# A nanobody against a Poribacteria RelE/ParE family toxin

An arginine on a helix of the target meets the starting nanobody in two ways, lying against an aromatic ring and pairing with an acidic side chain. The target is a type II toxin-antitoxin system RelE/ParE family toxin from a Poribacteria bacterium, and the binder is a 116-residue VHH. All structures and binding outcomes here are computational predictions, and none comes from an assay.

Target sequence: MNGDPMLDAVFFRTPSGNEPVRAWLSDLGQEDANIIDTDIRIVAEHWPQVLRTSLVKKMLSEKQLWEIRSRISEGRRIARVLFTLEGRRMILLHGFIKKSRRTPRKDLRLARKRRDLIKNGSLS

Starting binder sequence: EVQLQASGGGLVQAGGSLRLSCAASRSISSLFSVGWYRQAPGKQRELVASIFTSGFILYPDSVKGRFAISRDNAENTVYLQMNSLKPEDTAVYYCNTKTESGEEFWGQGTQVTVSS

A model of the two together, with the target as the first chain:
Amino acid sequence: MNGDPMLDAVFFRTPSGNEPVRAWLSDLGQEDANIIDTDIRIVAEHWPQVLRTSLVKKMLSEKQLWEIRSRISEGRRIARVLFTLEGRRMILLHGFIKKSRRTPRKDLRLARKRRDLIKNGSLS
Amino acid sequence: EVQLQASGGGLVQAGGSLRLSCAASRSISSLFSVGWYRQAPGKQRELVASIFTSGFILYPDSVKGRFAISRDNAENTVYLQMNSLKPEDTAVYYCNTKTESGEEFWGQGTQVTVSS
């Protein structure tokens, strides 16, 4: 009964071949990592309907940048995963854990840099 | 393999309430999602509510605020509390699970009929 997901989630890969979000997830406790992975799959399967929920926030000052907000550690912390879209690809750019306030400027800058690498690469 | 047993349907007047139950043959805390779909005659099956292993709950706009899904992990049971029922909620309601590997399982339907 399942059709194809609306998006295909993939990890951003640096020019040197590293996948920062994959590494970040592997450093988390298994329970927290599983929650984040589940939420990534929900976004991929229910795009764009999830934009009407608190699970995903569009970064309004940014082109094609969204944030998944996962409640982890029994609700005490919020994990954030920044992603961009290229066609049907949901490219996971950067993950971090912060208090539930606004996304810090350094995390936005890093995600923006990685998004821009993808856009330049896909043009070449 | 997951076996699902849905119950709790019936006939109710508009404005009334019903509570559906779905008993699973294995732990629901290990499933990727558990939820409810419905199908009225001549219409496509549509999502009513889902709980995911992350704790996230998804409702379509048509039922948001009127229906509440919950689970009891100790009893391997998922509930759908349906309040403020309308004739357009008349349908066969199916419970559904998806495993971590992506396999889907469906229960037998339970009829809900809302009279005006």

Numbering runs sequentially along each chain and follows no antibody scheme. The arginine is target R41, which shares a helical surface with I35, T38, D39, I42, E45, H46 and R52, next to loop residues T53 and L55. Each mutant is built on and compared with the parent sequence, meaning the best design up to that point.

## 1. F32->W

Binder F32, in CDR1, rests against target T38 and R41. Carrying F32->W, the nanobody is probably a weaker binder than the parent sequence.

The mutant has no reliable modelled placement. The larger indole may fit poorly against the helix, though there are no contacts to confirm this. F32 stays.

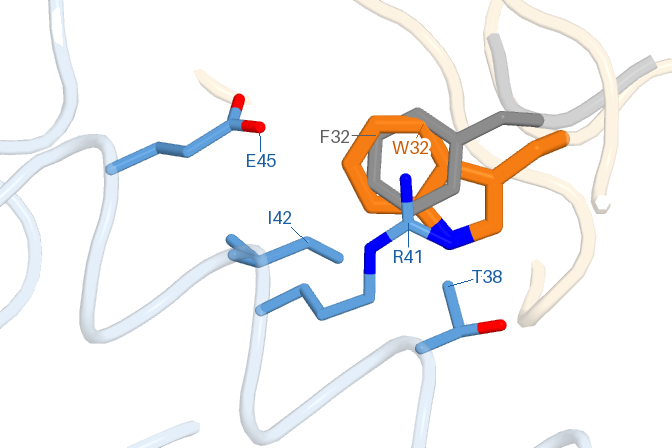
Binder edit F32->W, with the old side chain in gray, the new one in orange, and target T38, R41, I42 and E45 in blue. Only one of the repeated predictions is pictured each time, with dashes for its possible hydrogen bonds; the discussion ignores those that don't recur across predictions.

## 2. S54->I + G102->D

Binder S54, in CDR2, touches target I35 and T38 and hydrogen bonds to D39, while binder G102, in CDR3, has no consistent partner. In silico, the mutant's affinity declines relative to the parent sequence.

Its position on the target is uncertain. Isoleucine cannot make serine's hydrogen bond, which is a plausible cost, but the aspartate could also contribute. Neither edit is kept.

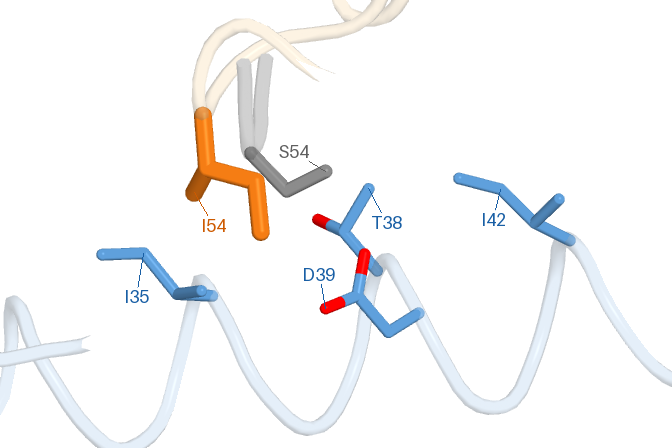
S54->I near target I35, T38, D39 and I42, with the mutant laid onto the parent's pose.

## 3. S54->Y

Tyrosine replaces the small binder serine that bonds to target D39 beside I35 and T38. For this mutant, the predicted strength of binding shrinks.

No dependable binding geometry emerges. Tyrosine has a hydroxyl too, but carries it at the far end of a ring, probably too far out to stand in for serine's. S54 is retained.

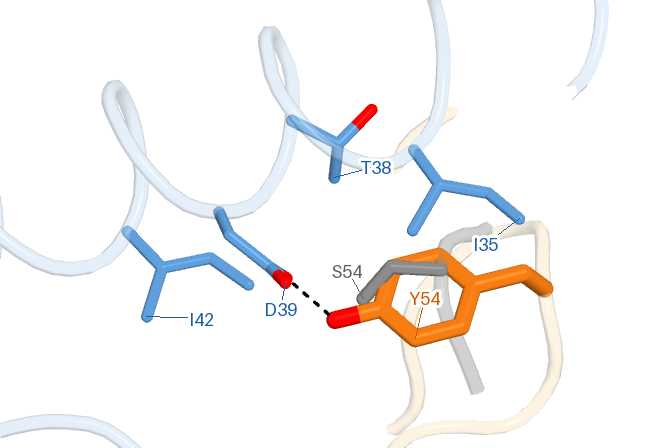
S54->Y with target I35, T38, D39 and I42.

## 4. K98->T

Binder K98, in CDR3, forms a salt bridge with target E45. The K98->T mutant's modelled grip on the target is looser than before.

The complex is too uncertain for new contacts to be read. A short, neutral threonine presumably leaves target E45 without a partner in this parent sequence, so the explanation may be electrostatic. The lysine stays.

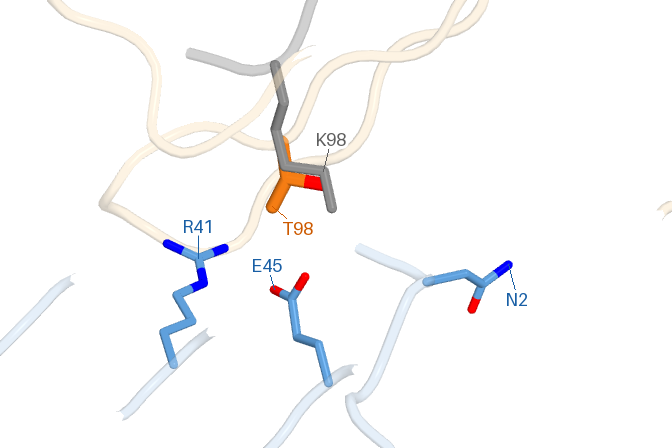
K98->T with target N2, R41 and E45.

## 5. F32->Y + E100->F

Binder F32 lies against target T38 and R41, and binder E100, in CDR3, forms a salt bridge with that arginine. Together, the edits are predicted to make the nanobody bind the target better.

Y32 keeps the old contacts, extends them to target I42 and E45, and hydrogen bonds to E45. F100 gives up the salt bridge and makes a backbone hydrogen bond with target R41. The tyrosine's wider reach may outweigh the lost charge pair, but this mutant cannot divide the credit. Both edits enter the parent sequence.

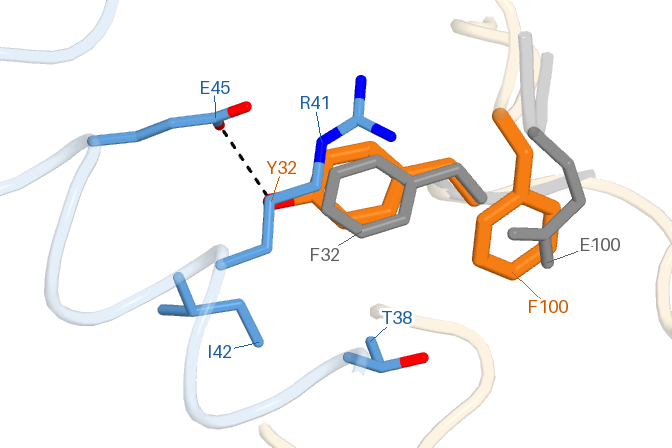
F32->Y + E100->F with target T38, R41, I42 and E45.

## 6. S54->I

Isoleucine now comes alone, replacing the binder serine that contacts target I35, T38 and D39. Carrying S54->I, the nanobody is probably a much weaker binder than the parent sequence.

The mutant cannot be placed with confidence. Although target I35 offers a hydrophobic neighbour, a branched side chain likely crowds the helix while depriving D39 of a hydrogen bond. The edit is dropped.

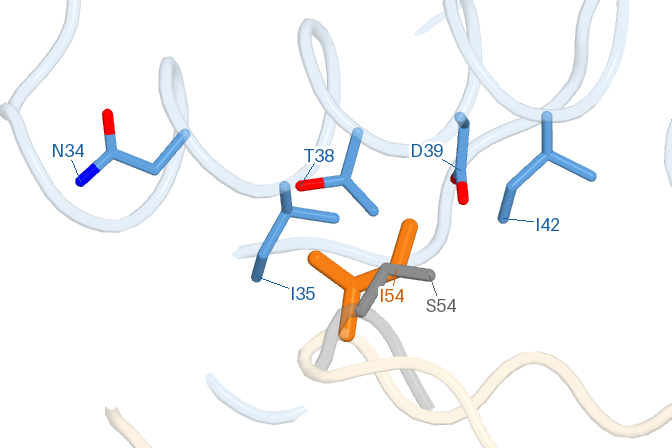
S54->I superposed on the parent's pose, with target N34, I35, T38, D39 and I42.

## 7. G102->N

Binder G102 only grazes target R41 in the current parent sequence. In silico, the G102->N mutant's affinity improves over that parent.

N102 hydrogen bonds to target R41, whose guanidinium group is a good donor to polar oxygens. Binder K98 also ends up close to R41, a potentially repulsive pairing of positive charges. The new bond appears to be worth more than that cost, and N102 is carried forward.

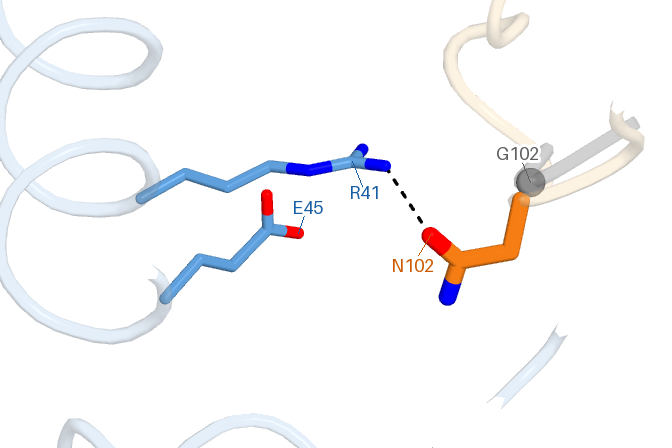
G102->N with target R41 and E45.

## 8. F56->Y

Binder F56, in CDR2, sits against target I42, T53 and L55, where helix and loop form a largely nonpolar patch. For the F56->Y mutant, the computed strength of binding shrinks sharply.

Y56 holds target I42 and T53 but loses L55. Elsewhere, binder Y32 loses target I42, binder F52 gains target T38, and binder K98 moves away from target R41. The added hydroxyl seems to suit this greasy patch poorly and to shift neighbouring contacts. F56 stays.

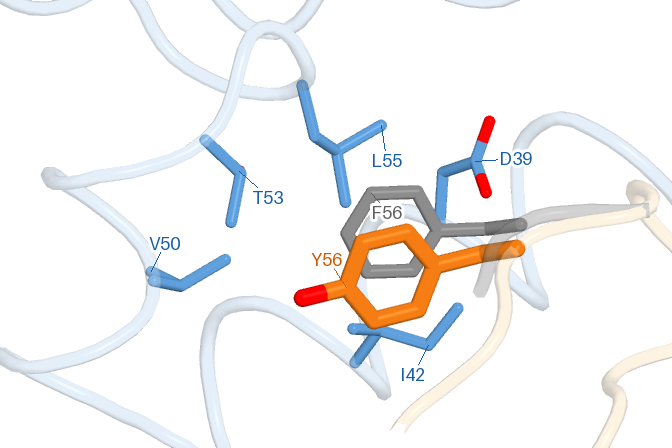
F56->Y with target D39, I42, V50, T53 and L55.

## 9. Y32->T

Binder Y32 spans target T38, R41, I42 and E45, hydrogen bonding to E45 and, in this parent sequence, to the I42 backbone. The Y32->T mutant's predicted grip is far looser than before.

No trustworthy pose results. Threonine offers a hydroxyl but probably lacks both the reach to use it and the ring's broad packing surface. Y32 is retained.

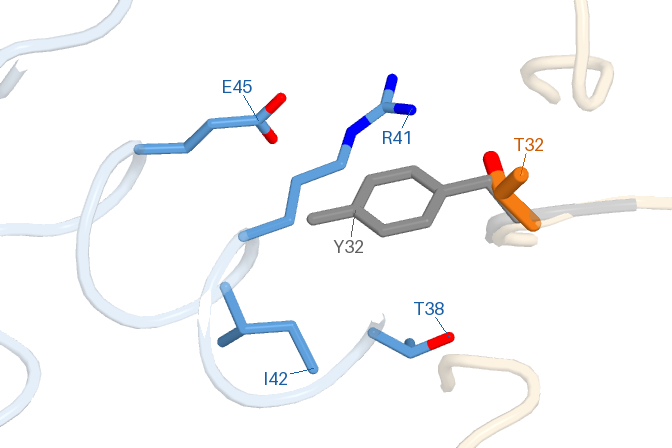
Y32->T laid onto the parent's pose, with target T38, R41, I42 and E45.

## 10. E103->L

Binder E103, in CDR3, makes no lasting contact with the target. With E103->L, the nanobody is expected to bind about as well as before.

L103 finds no steady partner either, which likely explains why exchanging a charge for a hydrophobic group matters so little. The parent sequence keeps E103.

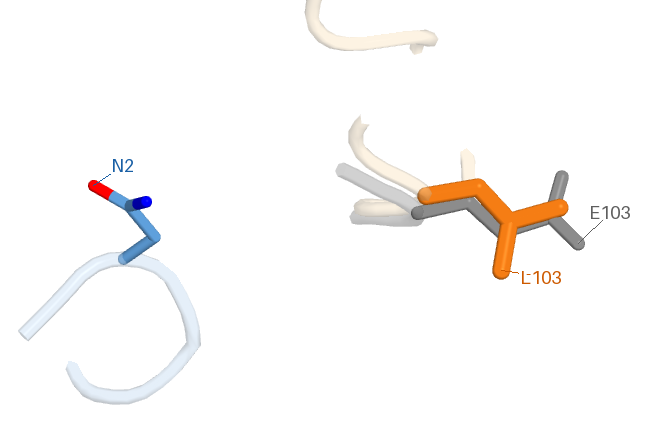
E103->L with target N2.

## 11. Y32->F + T53->D

Binder Y32 hydrogen bonds to target E45 and the I42 backbone, while the binder's own T53, in CDR2, just brushes target T38. Carrying both edits, the nanobody is probably a far weaker binder than the parent sequence.

Its placement is unresolved. Phenylalanine lacks the bonding hydroxyl, and aspartate brings negative charge toward a helix bearing target D39. Either could hurt, and this mutant alone does not separate them. Both are discarded.

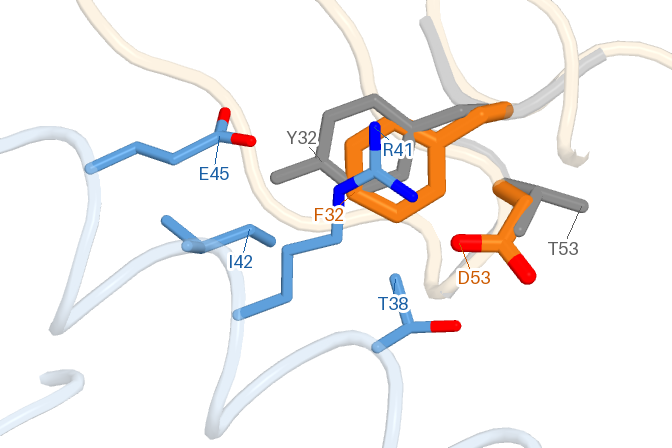
Y32->F + T53->D overlaid on the parent's pose, with target T38, R41, I42 and E45.

## 12. S54->R

A long, positive side chain replaces binder S54, which touches target I35 and T38 and bonds to the acidic D39. In silico, the mutant's affinity declines steeply relative to the parent sequence.

R54 does form a salt bridge with target D39 and still touches I35, but it loses T38, and binder F56 loses target I42. Taken with the isoleucine and tyrosine results, this suggests that small size matters more here than complementary charge. S54 stays.

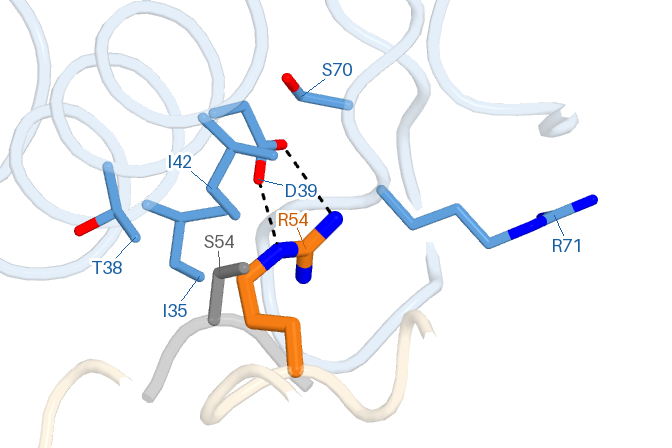
S54->R with target I35, T38, D39, I42, S70 and R71.

## 13. N102->S

Binder N102 hydrogen bonds to target R41. For the N102->S mutant, the predicted strength of binding persists at about the same level.

S102 also bonds to R41, so either small polar residue seems able to serve the arginine. The parent sequence keeps N102.

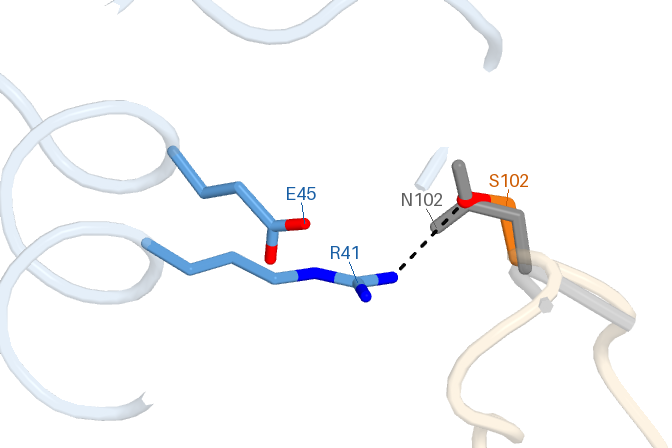
N102->S with target R41 and E45.

## 14. Y32->F

This edit removes only the hydroxyl of binder Y32, the residue bonded to target E45 and the I42 backbone. The mutant's modelled grip is looser than before.

F32 still lies against target T38, R41, I42 and E45, but both hydrogen bonds are gone, which points to a contribution from the hydroxyl itself. The loss is smaller than with Y32->F + T53->D, implying that the aspartate adds harm in that pair. Y32 stays.

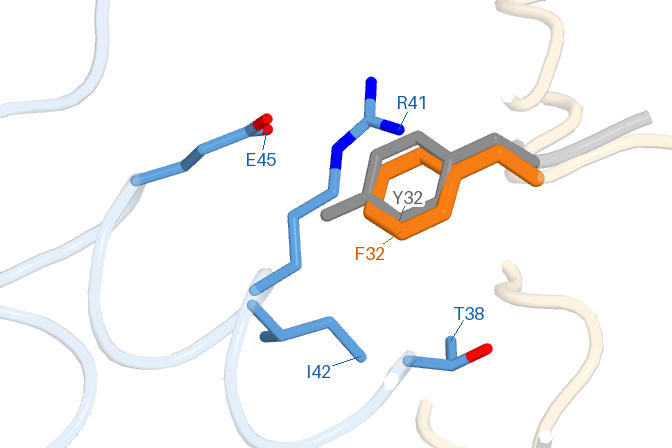
Y32->F with target T38, R41, I42 and E45.

## 15. Y32->Q + T99->V

Binder Y32 covers target T38, R41, I42 and E45, and binder T99, in CDR3, has a backbone hydrogen bond with R41. The two edits are predicted to make the nanobody bind much worse.

The mutant settles into no convincing pose. Glutamine can hydrogen bond but has no ring, so lost packing would agree with the Y32->T result. Valine's share is unknown, and neither edit is kept.

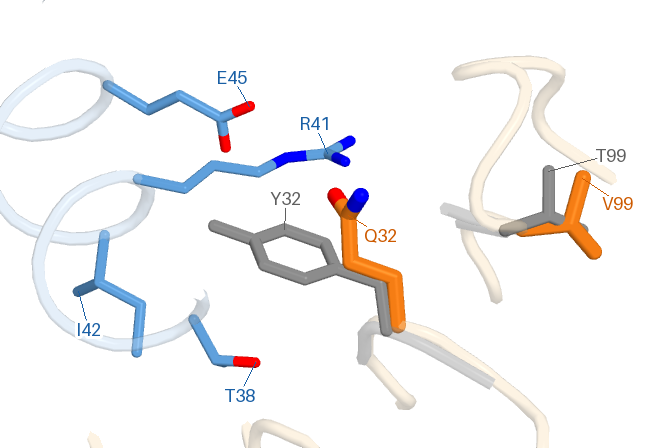
Y32->Q + T99->V laid onto the parent's pose, with target T38, R41, I42 and E45.

## 16. T53->S

Binder T53 makes only glancing contact with target T38. Carrying T53->S, the nanobody is probably a stronger binder than the parent sequence.

S53 touches T38 just as lightly, and the salt bridge from binder K98 to target E45 disappears, so the contacts do not explain the gain. Removing a methyl group might let CDR2 sit more comfortably, but that is conjecture. S53 is carried forward.

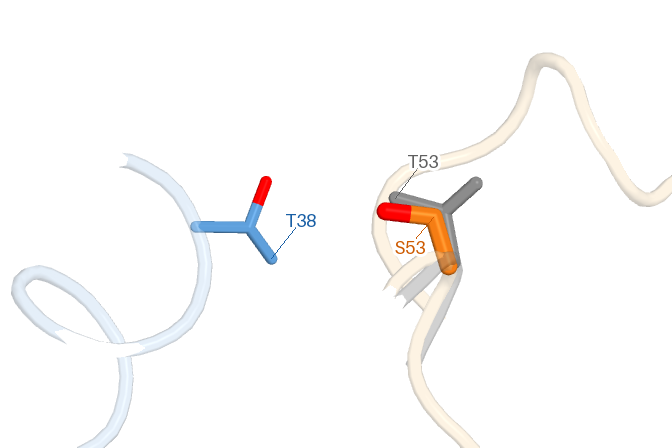
T53->S with target T38.

## The resulting design

The best design overall carries F32->Y + T53->S + E100->F + G102->N. It is predicted to bind far better than the starting nanobody, and its modelled interface is moderately confident.

Final binder sequence: EVQLQASGGGLVQAGGSLRLSCAASRSISSLYSVGWYRQAPGKQRELVASIFSSGFILYPDSVKGRFAISRDNAENTVYLQMNSLKPEDTAVYYCNTKTFSNEEFWGQGTQVTVSS

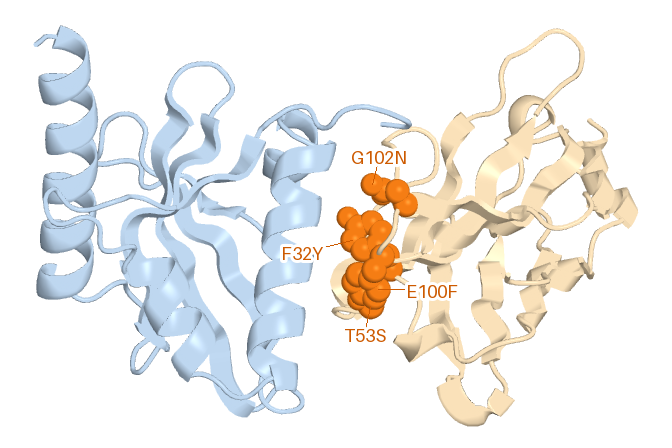
The whole final complex, with the target in pale blue, the binder in pale orange, and side chains that differ from the start as orange spheres.

## What this target wants from a binder

The predictions favor tyrosine at binder position 32, with its ring across target T38, R41 and I42 and its hydroxyl bonded to E45. At binder position 56 the preference reverses, and plain phenylalanine suits the patch of target I42, T53 and L55. Nearby, they favor small residues: serine at binder position 54 to bond with target D39, and serine at 53 for less clear reasons.

Around target R41, the favored design uses neutral hydrogen bonds, from asparagine or serine at binder position 102 and through a backbone contact at F100, an edit never tested alone. Lysine is preferred to threonine at binder position 98 in the starting design, although its salt bridge is absent from the final one. Binder F52, L58 and framework D61 meet target I42, H46 and R52 respectively, and their importance is untested.

The predictions argue against tryptophan or a nonaromatic residue at binder position 32, a hydroxyl on the ring at 56, and probably an acid at 53. They also disfavor bulk at 54, even when it brings a salt bridge.